The target was a DUF4440 domain-containing protein from Cytophagales, with the sequence: MKPLLCMVLVGAALASASCTKTEKKEEAVNVQTLNQQFVGAWNSKNAIQLDTLFADDVHYIQGEAHYQGRSEVSNRWVRETMGTIANLRLSPVSTGADTQLAYEAGTFSVDVLPANPALPMGEGAGNFTLIWKKNPKGVWKLSYAQLEGLPVRARTR

The starting design was a minibinder of 76 residues: SDEELEEEAADLAMELQRRLQARGHNVNIKFWLVDDPDSPEWMYVIYINVDGKRFSEKLNARELIRFLREELAKLQ

Modelled complex:
Amino acid sequence: MKPLLCMVLVGAALASASCTKTEKKEEAVNVQTLNQQFVGAWNSKNAIQLDTLFADDVHYIQGEAHYQGRSEVSNRWVRETMGTIANLRLSPVSTGADTQLAYEAGTFSVDVLPANPALPMGEGAGNFTLIWKKNPKGVWKLSYAQLEGLPVRARTR
Amino acid sequence: SDEELEEEAADLAMELQRRLQARGHNVNIKFWLVDDPDSPEWMYVIYINVDGKRFSEKLNARELIRFLREELAKLQ
């Protein structure tokens, strides 16, 4: 890269070098990148990859249901739903991060795959919240997930 | 009207989902309008997933309401 361009304008060059040093300091994680890994695992139908993103003590909440721990969340949420949706898309409206905790919340949409593949797909939408925590090894893991679908009228006419 | 029947179906589906969820099930119930060139009536796909067990069917509005009422009746 050309950090020398930061020096091209005299005094600004030293500030740019300081900015480069500051940019290399540990910063809060980009939560969008974490959520892209989550979405990617869902959309590739890779339940094993998705399981590796979960914290040991992950929580999933949907309505009155509460699953906790990687095994229960994987079995009761992921494996029961992953094959039923496609093209998960997240549209965040609120985001935040520091070096230990990150979250994103907003709306989502999916294609709903009928049990009979000869039937046309549906369109699902709702609200999401994803919270990530850094574990003791410094690896970011999904610690809380909530996807609340709209009522049965989630499609538009 | 088709809109009134669709609203009734939506209310029934919401109640079915609520009752199944209250029994501890992981439930997702939806229906959506589909094109069917062989039908003069509006047609829908009903989608039900209870604890990973899935069901789907293409129904007109009256069939959809009957189906949902029958499922509700099973729950008492």

The site on the target comprised a helical edge (R76, E80, T84), strand residues including Q62, Y67 and V112, a largely nonpolar loop from P114 to M121, and the stretch from G149 to R157. The binder faced it with its first helix and three strands. All structures and binding outcomes described here were computed, not measured. Each candidate carried several binder mutations and was compared with the working design, the best obtained up to that point.

The first candidate combined E3->D with S56->Y. E3 had no stable target contact, whereas S56, on the third strand, lay against target P114 and A115 and hydrogen-bonded to the A115 backbone. Predicted affinity fell sharply, and no reliable pose emerged. Tyrosine was probably too bulky to sit so close to the loop.

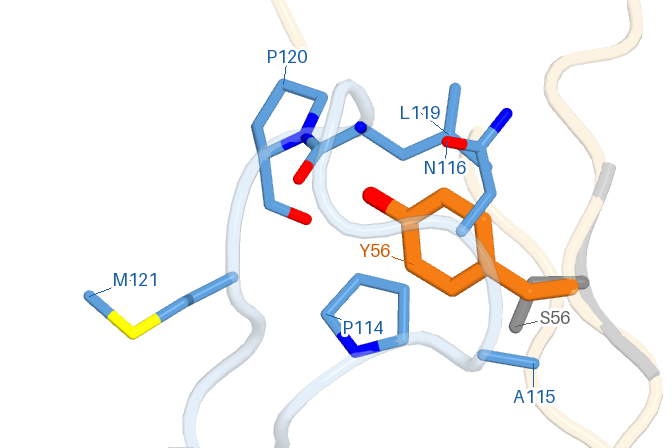
S56->Y overlaid on the earlier pose near target P114, A115 and L119, with the old side chain gray, the new one orange and target residues blue. The close-ups each come from a single predicted structure, whose polar contacts are dashed; some don't hold up in repeat predictions, and the text doesn't count them.

E7->M and M14->R altered the first helix, where E7 formed a salt bridge with target R153 and M14 rested on target P151. Predicted affinity was essentially unchanged, and the starting design was retained. Neither new residue held a contact and the pose shifted, suggesting that the original interactions were dispensable or compensated.

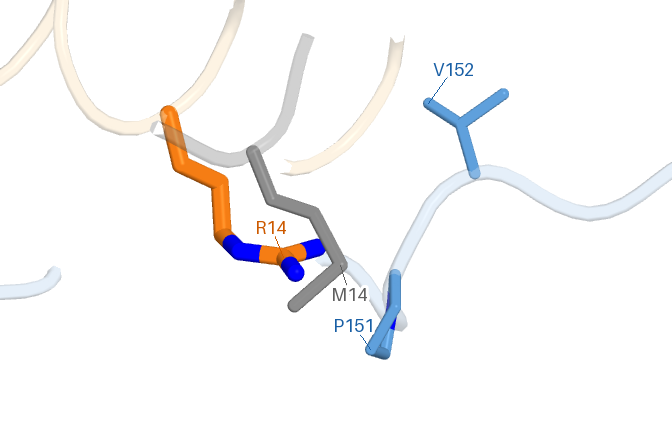
M14->R beside target P151 and V152.

The next pair, E3->R and Q21->E, replaced a noncontacting helix residue and one that grazed target E64. It was computed to be neutral and was not adopted. R3 remained free and E21 only skirted target Q62 to E64, so neither charge apparently mattered much.

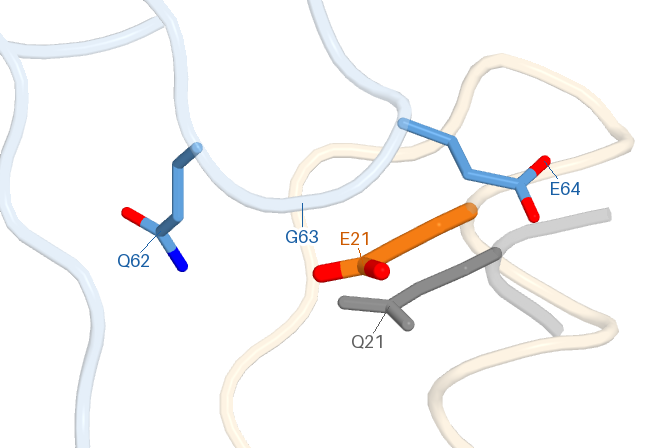
Q21->E beside target Q62, G63 and E64.

E6->V, V45->R and R54->L followed. E6 had paired with target R157, V45 on the second strand had lain against target L119, and R54 had covered target T84 and A115. The set was expected to hurt badly, and no dependable complex was obtained. A lost salt bridge or a charge pressed against leucine could each have been responsible.

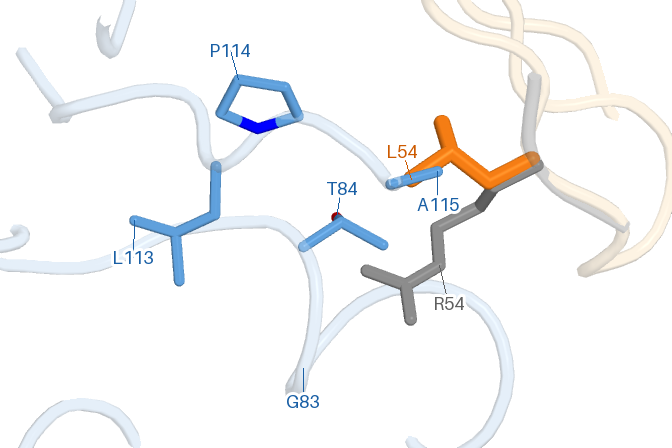
R54->L overlaid on the earlier pose near target T84, P114 and A115.

N26->G was then paired with K30->W. N26, in a loop, hydrogen-bonded to target E80 and the R76 backbone, while K30, on the first strand, touched target V112. Predicted affinity rose greatly, and this became the working design. W30 spread across target I85, V112, G124 and P151 and hydrogen-bonded to the L150 backbone. The G26 backbone bonded to target Y67, and binder F31 gained a backbone hydrogen bond with target P151. The indole plausibly filled a nonpolar surface that lysine had left uncovered, although its contribution was not separated from that of glycine.

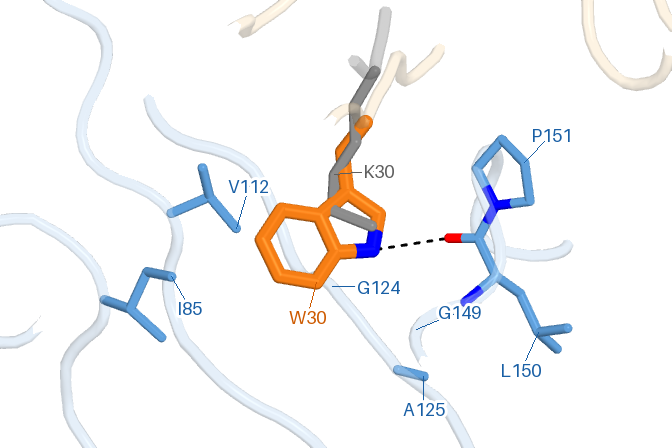
K30->W among target I85, V112, G124, L150 and P151.

In the candidate carrying E6->L, S56->N and E57->P, E6 had been paired with target R155, S56 bonded to the target A115 backbone, and E57 marginally near target L119. A large decrease in affinity was predicted, so it was discarded. L6 met target A154, N56 touched target P114 and L119 without serine's hydrogen bond, and P57 made no contact. Binder W30 also lost part of its seat. Proline, lacking an amide hydrogen, may additionally have disturbed the strand.

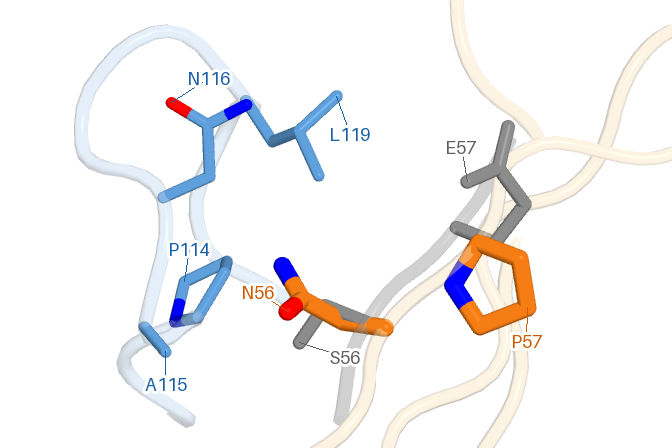
S56->N and E57->P near target P114, A115 and L119.

A13->M, R18->G and V45->E replaced residues resting, respectively, on target P151, on E64, and on L119 and P120. The combination was computed to be highly unfavorable and gave no trustworthy pose. Position 45 had again received a charge opposite a nonpolar loop, though glycine could also have destabilized the helix.

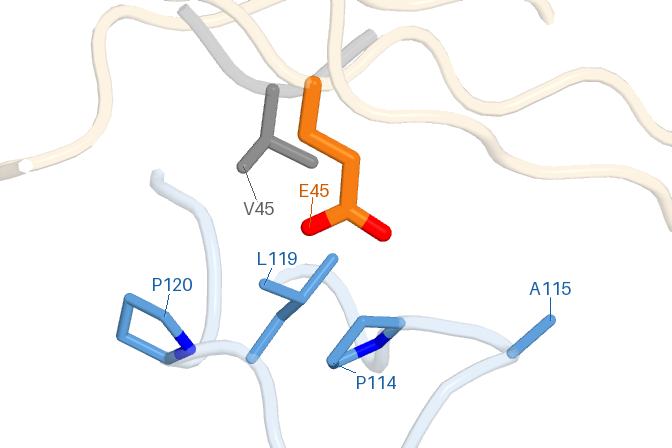
V45->E near target P114, L119 and P120.

Next came W42->R, D51->S and R54->P. W42 leaned on target R155, D51 paired with target R76 but lay near the like charge of E80, and R54 covered target T84 and A115. These mutations were expected to enhance affinity and were carried forward. R42 had no lasting contact, S51 sat at the fringe, and P54 preserved the arginine's packing. Binder Q17 and Q21 gained hydrogen bonds to the target's G149 backbone and Q62 side chain. Relief of repulsion from E80 was one possible cause, but no mutation was isolated.

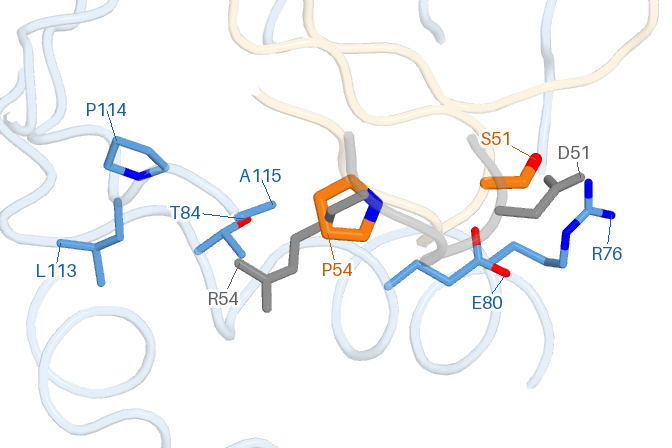
R54->P and D51->S near target R76, E80, T84 and A115.

M14->V, F31->L and Y47->I involved three packing residues. M14 touched target P151, F31 lay on target V152 with its backbone bonded to P151, and Y47 contacted target V112 and hydrogen-bonded to T84. Predicted affinity decreased, and the mutations were dropped. V14 still reached P151 and I47 met target T84 and P114, but L31 lost both the packing and the backbone bond. Loosening of the first strand seemed a likely explanation.

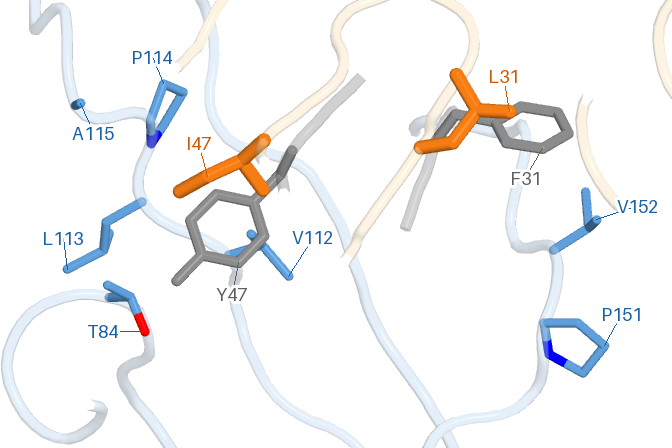
Y47->I and F31->L near target T84, P114, P151 and V152.

H25->W, Y47->W and S56->L enlarged a loop residue bordering target Q62, A65 and Y67, the tyrosine on target T84 and V112, and the serine bonded to target A115. They were expected to reduce affinity severely and were rejected. W25 remained peripheral, W47 added target I85, and L56 touched target P114 and L119, but the hydrogen bonds at 47 and 56 disappeared. Binder W32 lost target P114 and M121, as though the extra bulk had pushed the loop away.

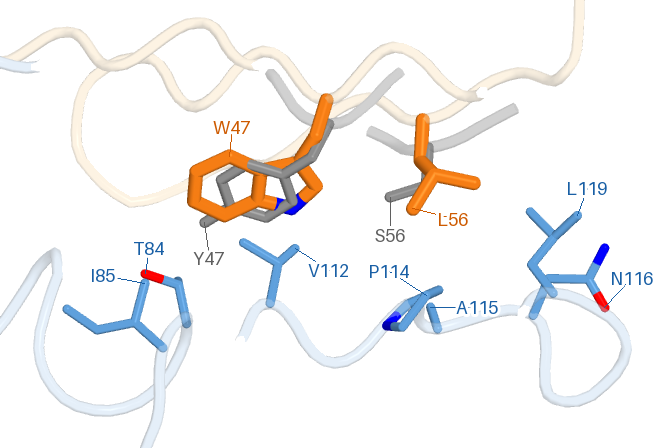
Y47->W and S56->L near target T84, V112, P114 and L119.

Another candidate contained A13->V, Q21->Y and F55->M. A13 rested on target P151, Q21 hydrogen-bonded to target Q62, E148 and the A65 backbone, and F55 grazed target A115. It was computed to be unfavorable and was set aside. V13 and M55 behaved like their predecessors, whereas Y21 lay along target Q62 to E64 without hydrogen bonds, probably a poor exchange on this polar patch.

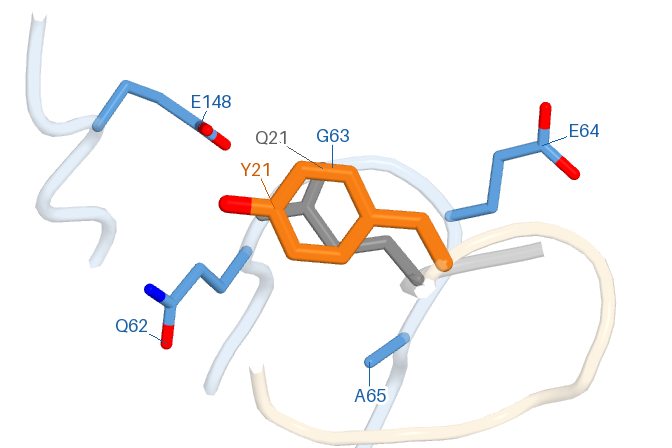
Q21->Y near target Q62, E64, A65 and E148.

R18->L, V27->I and I29->M changed a helix residue just reaching target E64, a strand residue whose backbone bonded to target Q62, and another bordering target L150 and P151. Predicted affinity dropped steeply, leaving the working design in place. L18 lost contact, while I27 and M29 changed little. Binder Q21, however, lost its hydrogen bonds, perhaps because the helix had repacked against the strand.

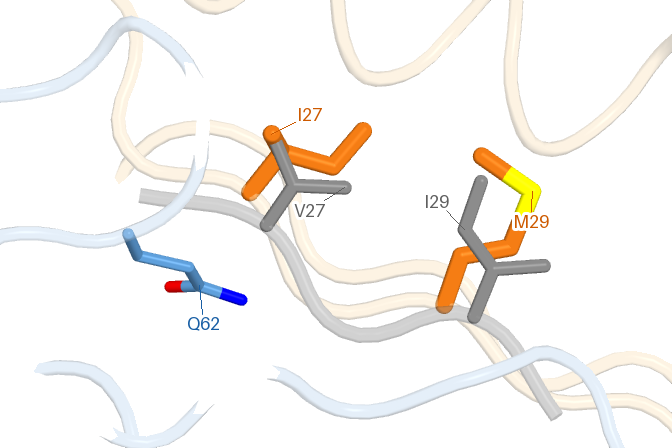
V27->I and I29->M near target Q62.

Q17->K, Y47->A and E57->D were introduced together. Q17 bonded to the target G149 backbone, Y47 engaged target T84 and V112, and E57 skimmed target L119. Predicted affinity increased, and all three entered the working design. The new residues made only marginal contacts, so their own interactions did not explain the gain. Binder A13 moved from target P151 to V152, and W30 reached target A154. Removing the tyrosine may have let the partners settle differently.

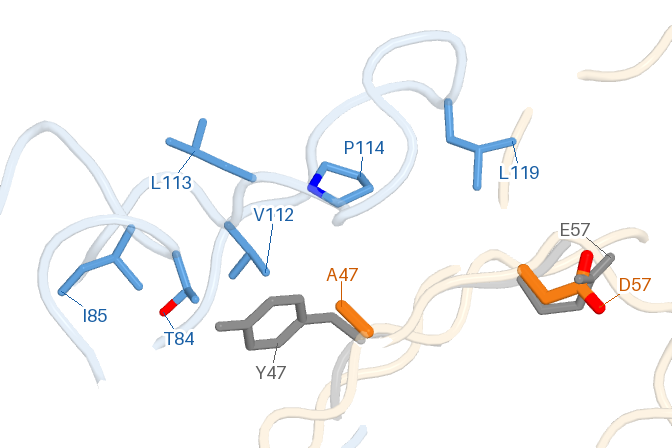
Y47->A and E57->D near target T84, V112 and L119.

A10->I and S51->D modified residues lying just within reach of target V152 and E80, respectively. No appreciable change in affinity was predicted, and neither was kept. I10 packed against target P151, and D51 recovered both the salt bridge to target R76 and the proximity to E80. These effects may have cancelled, which cautioned against crediting the earlier gain to S51 alone.

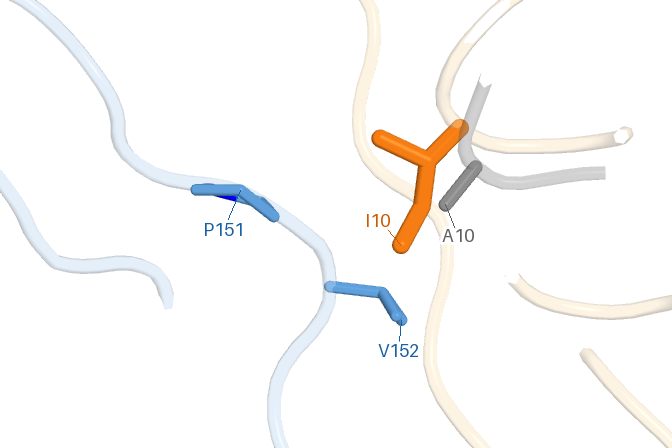
A10->I beside target P151 and V152.

S51->D was also combined with Q21->R and Q76->R. S51 bordered target E80, Q21 hydrogen-bonded to the side chain and backbone of target Q62, and binder Q76 had no stable contact. This set was expected to hurt considerably and was not retained. The pose shifted: R21 bonded to target Q62 and R76, D51 bonded through its backbone to target E80, and binder A13 and M14 left target V152. With position 76 still free and D51 previously tolerated, the long arginine at 21 was the likeliest cause.

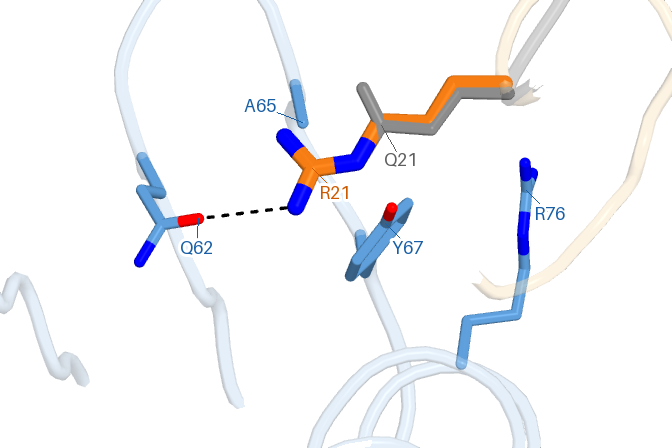
Q21->R near target Q62, A65, Y67 and R76, with the old binder overlaid on the new pose.

A22->P, N49->A and F55->Y altered two residues that grazed target E64 and A115, and, at 49, an asparagine that lay on target T84 and bonded to the E80 backbone. Predicted affinity fell, and the candidate was abandoned. P22 and Y55 stayed peripheral, while A49 lost the hydrogen bond and scarcely reached T84. That loss, or strain from proline in the helix, could have accounted for the result.

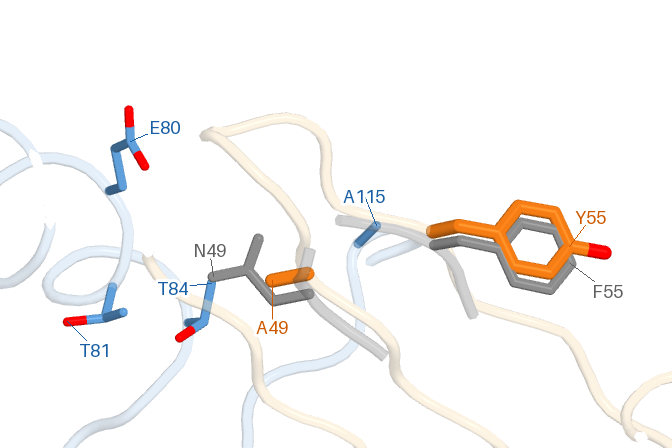
N49->A and F55->Y near target E80, T84 and A115.

S51->K, F55->W and S56->F replaced marginal neighbors of target E80 and A115, together with the serine now bonded to the target A115 and N116 backbones. The outcome was computed to be strongly unfavorable. K51 formed no salt bridge, W55 lost contact, and F56 packed on target L113 to A115 without hydrogen bonding. Binder W30 also left target G124 and A125. Added nonpolar contact apparently could not substitute for the small hydroxyl side chain.

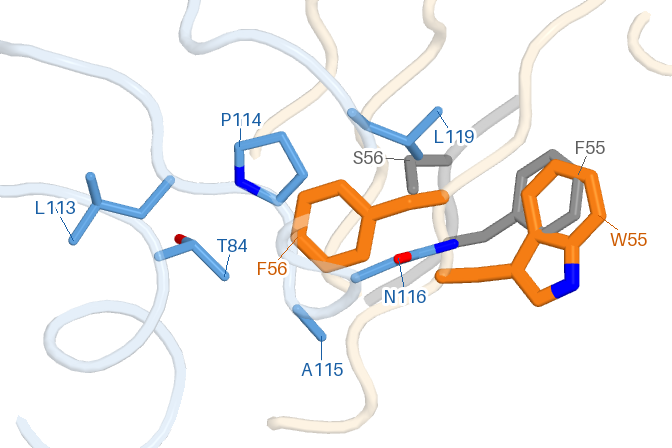
S56->F and F55->W near target P114, A115 and N116.

The best design overall therefore carried N26->G, K30->W, W42->R, D51->S, R54->P, Q17->K, Y47->A and E57->D. Its interface was modelled with confidence, and its predicted affinity far exceeded that of the start. Its sequence was: SDEELEEEAADLAMELKRRLQARGHGVNIWFWLVDDPDSPERMYVIAINVSGKPFSDKLNARELIRFLREELAKLQ

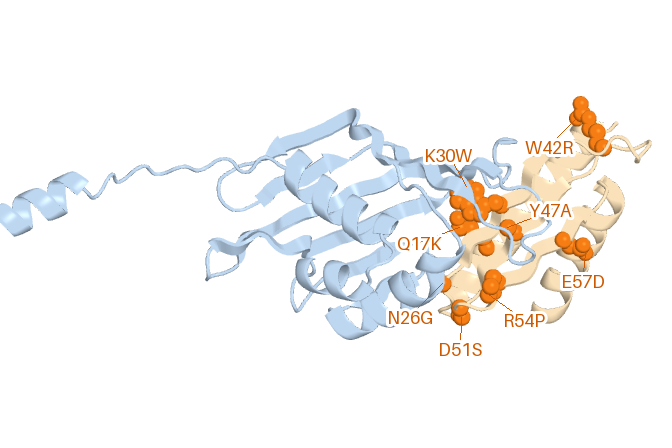
The final complex, with the target pale blue, the binder pale orange and side chains differing from the start as orange spheres.

Taken together, the predictions favored an aromatic first strand: W30 over target V112, G124 and A125, F31 on target V152 and R153 with backbone hydrogen bonds alongside, and W32 against target P114 and M121. The target's P114 to P120 loop was best matched by nonpolar V45 and small, hydrogen-bonding S56. Around this core, the favored arrangement included G26 by target Y67, Q21 at target Q62, N49 at the target E80 backbone, a small residue at 47, and salt bridges from E6 and R18 to target R153 and E64. The predictions argued against charge at 45, larger residues at 56, tyrosine or arginine at 21, and loss of the charges at 6 and 18, although each was seen only alongside other mutations.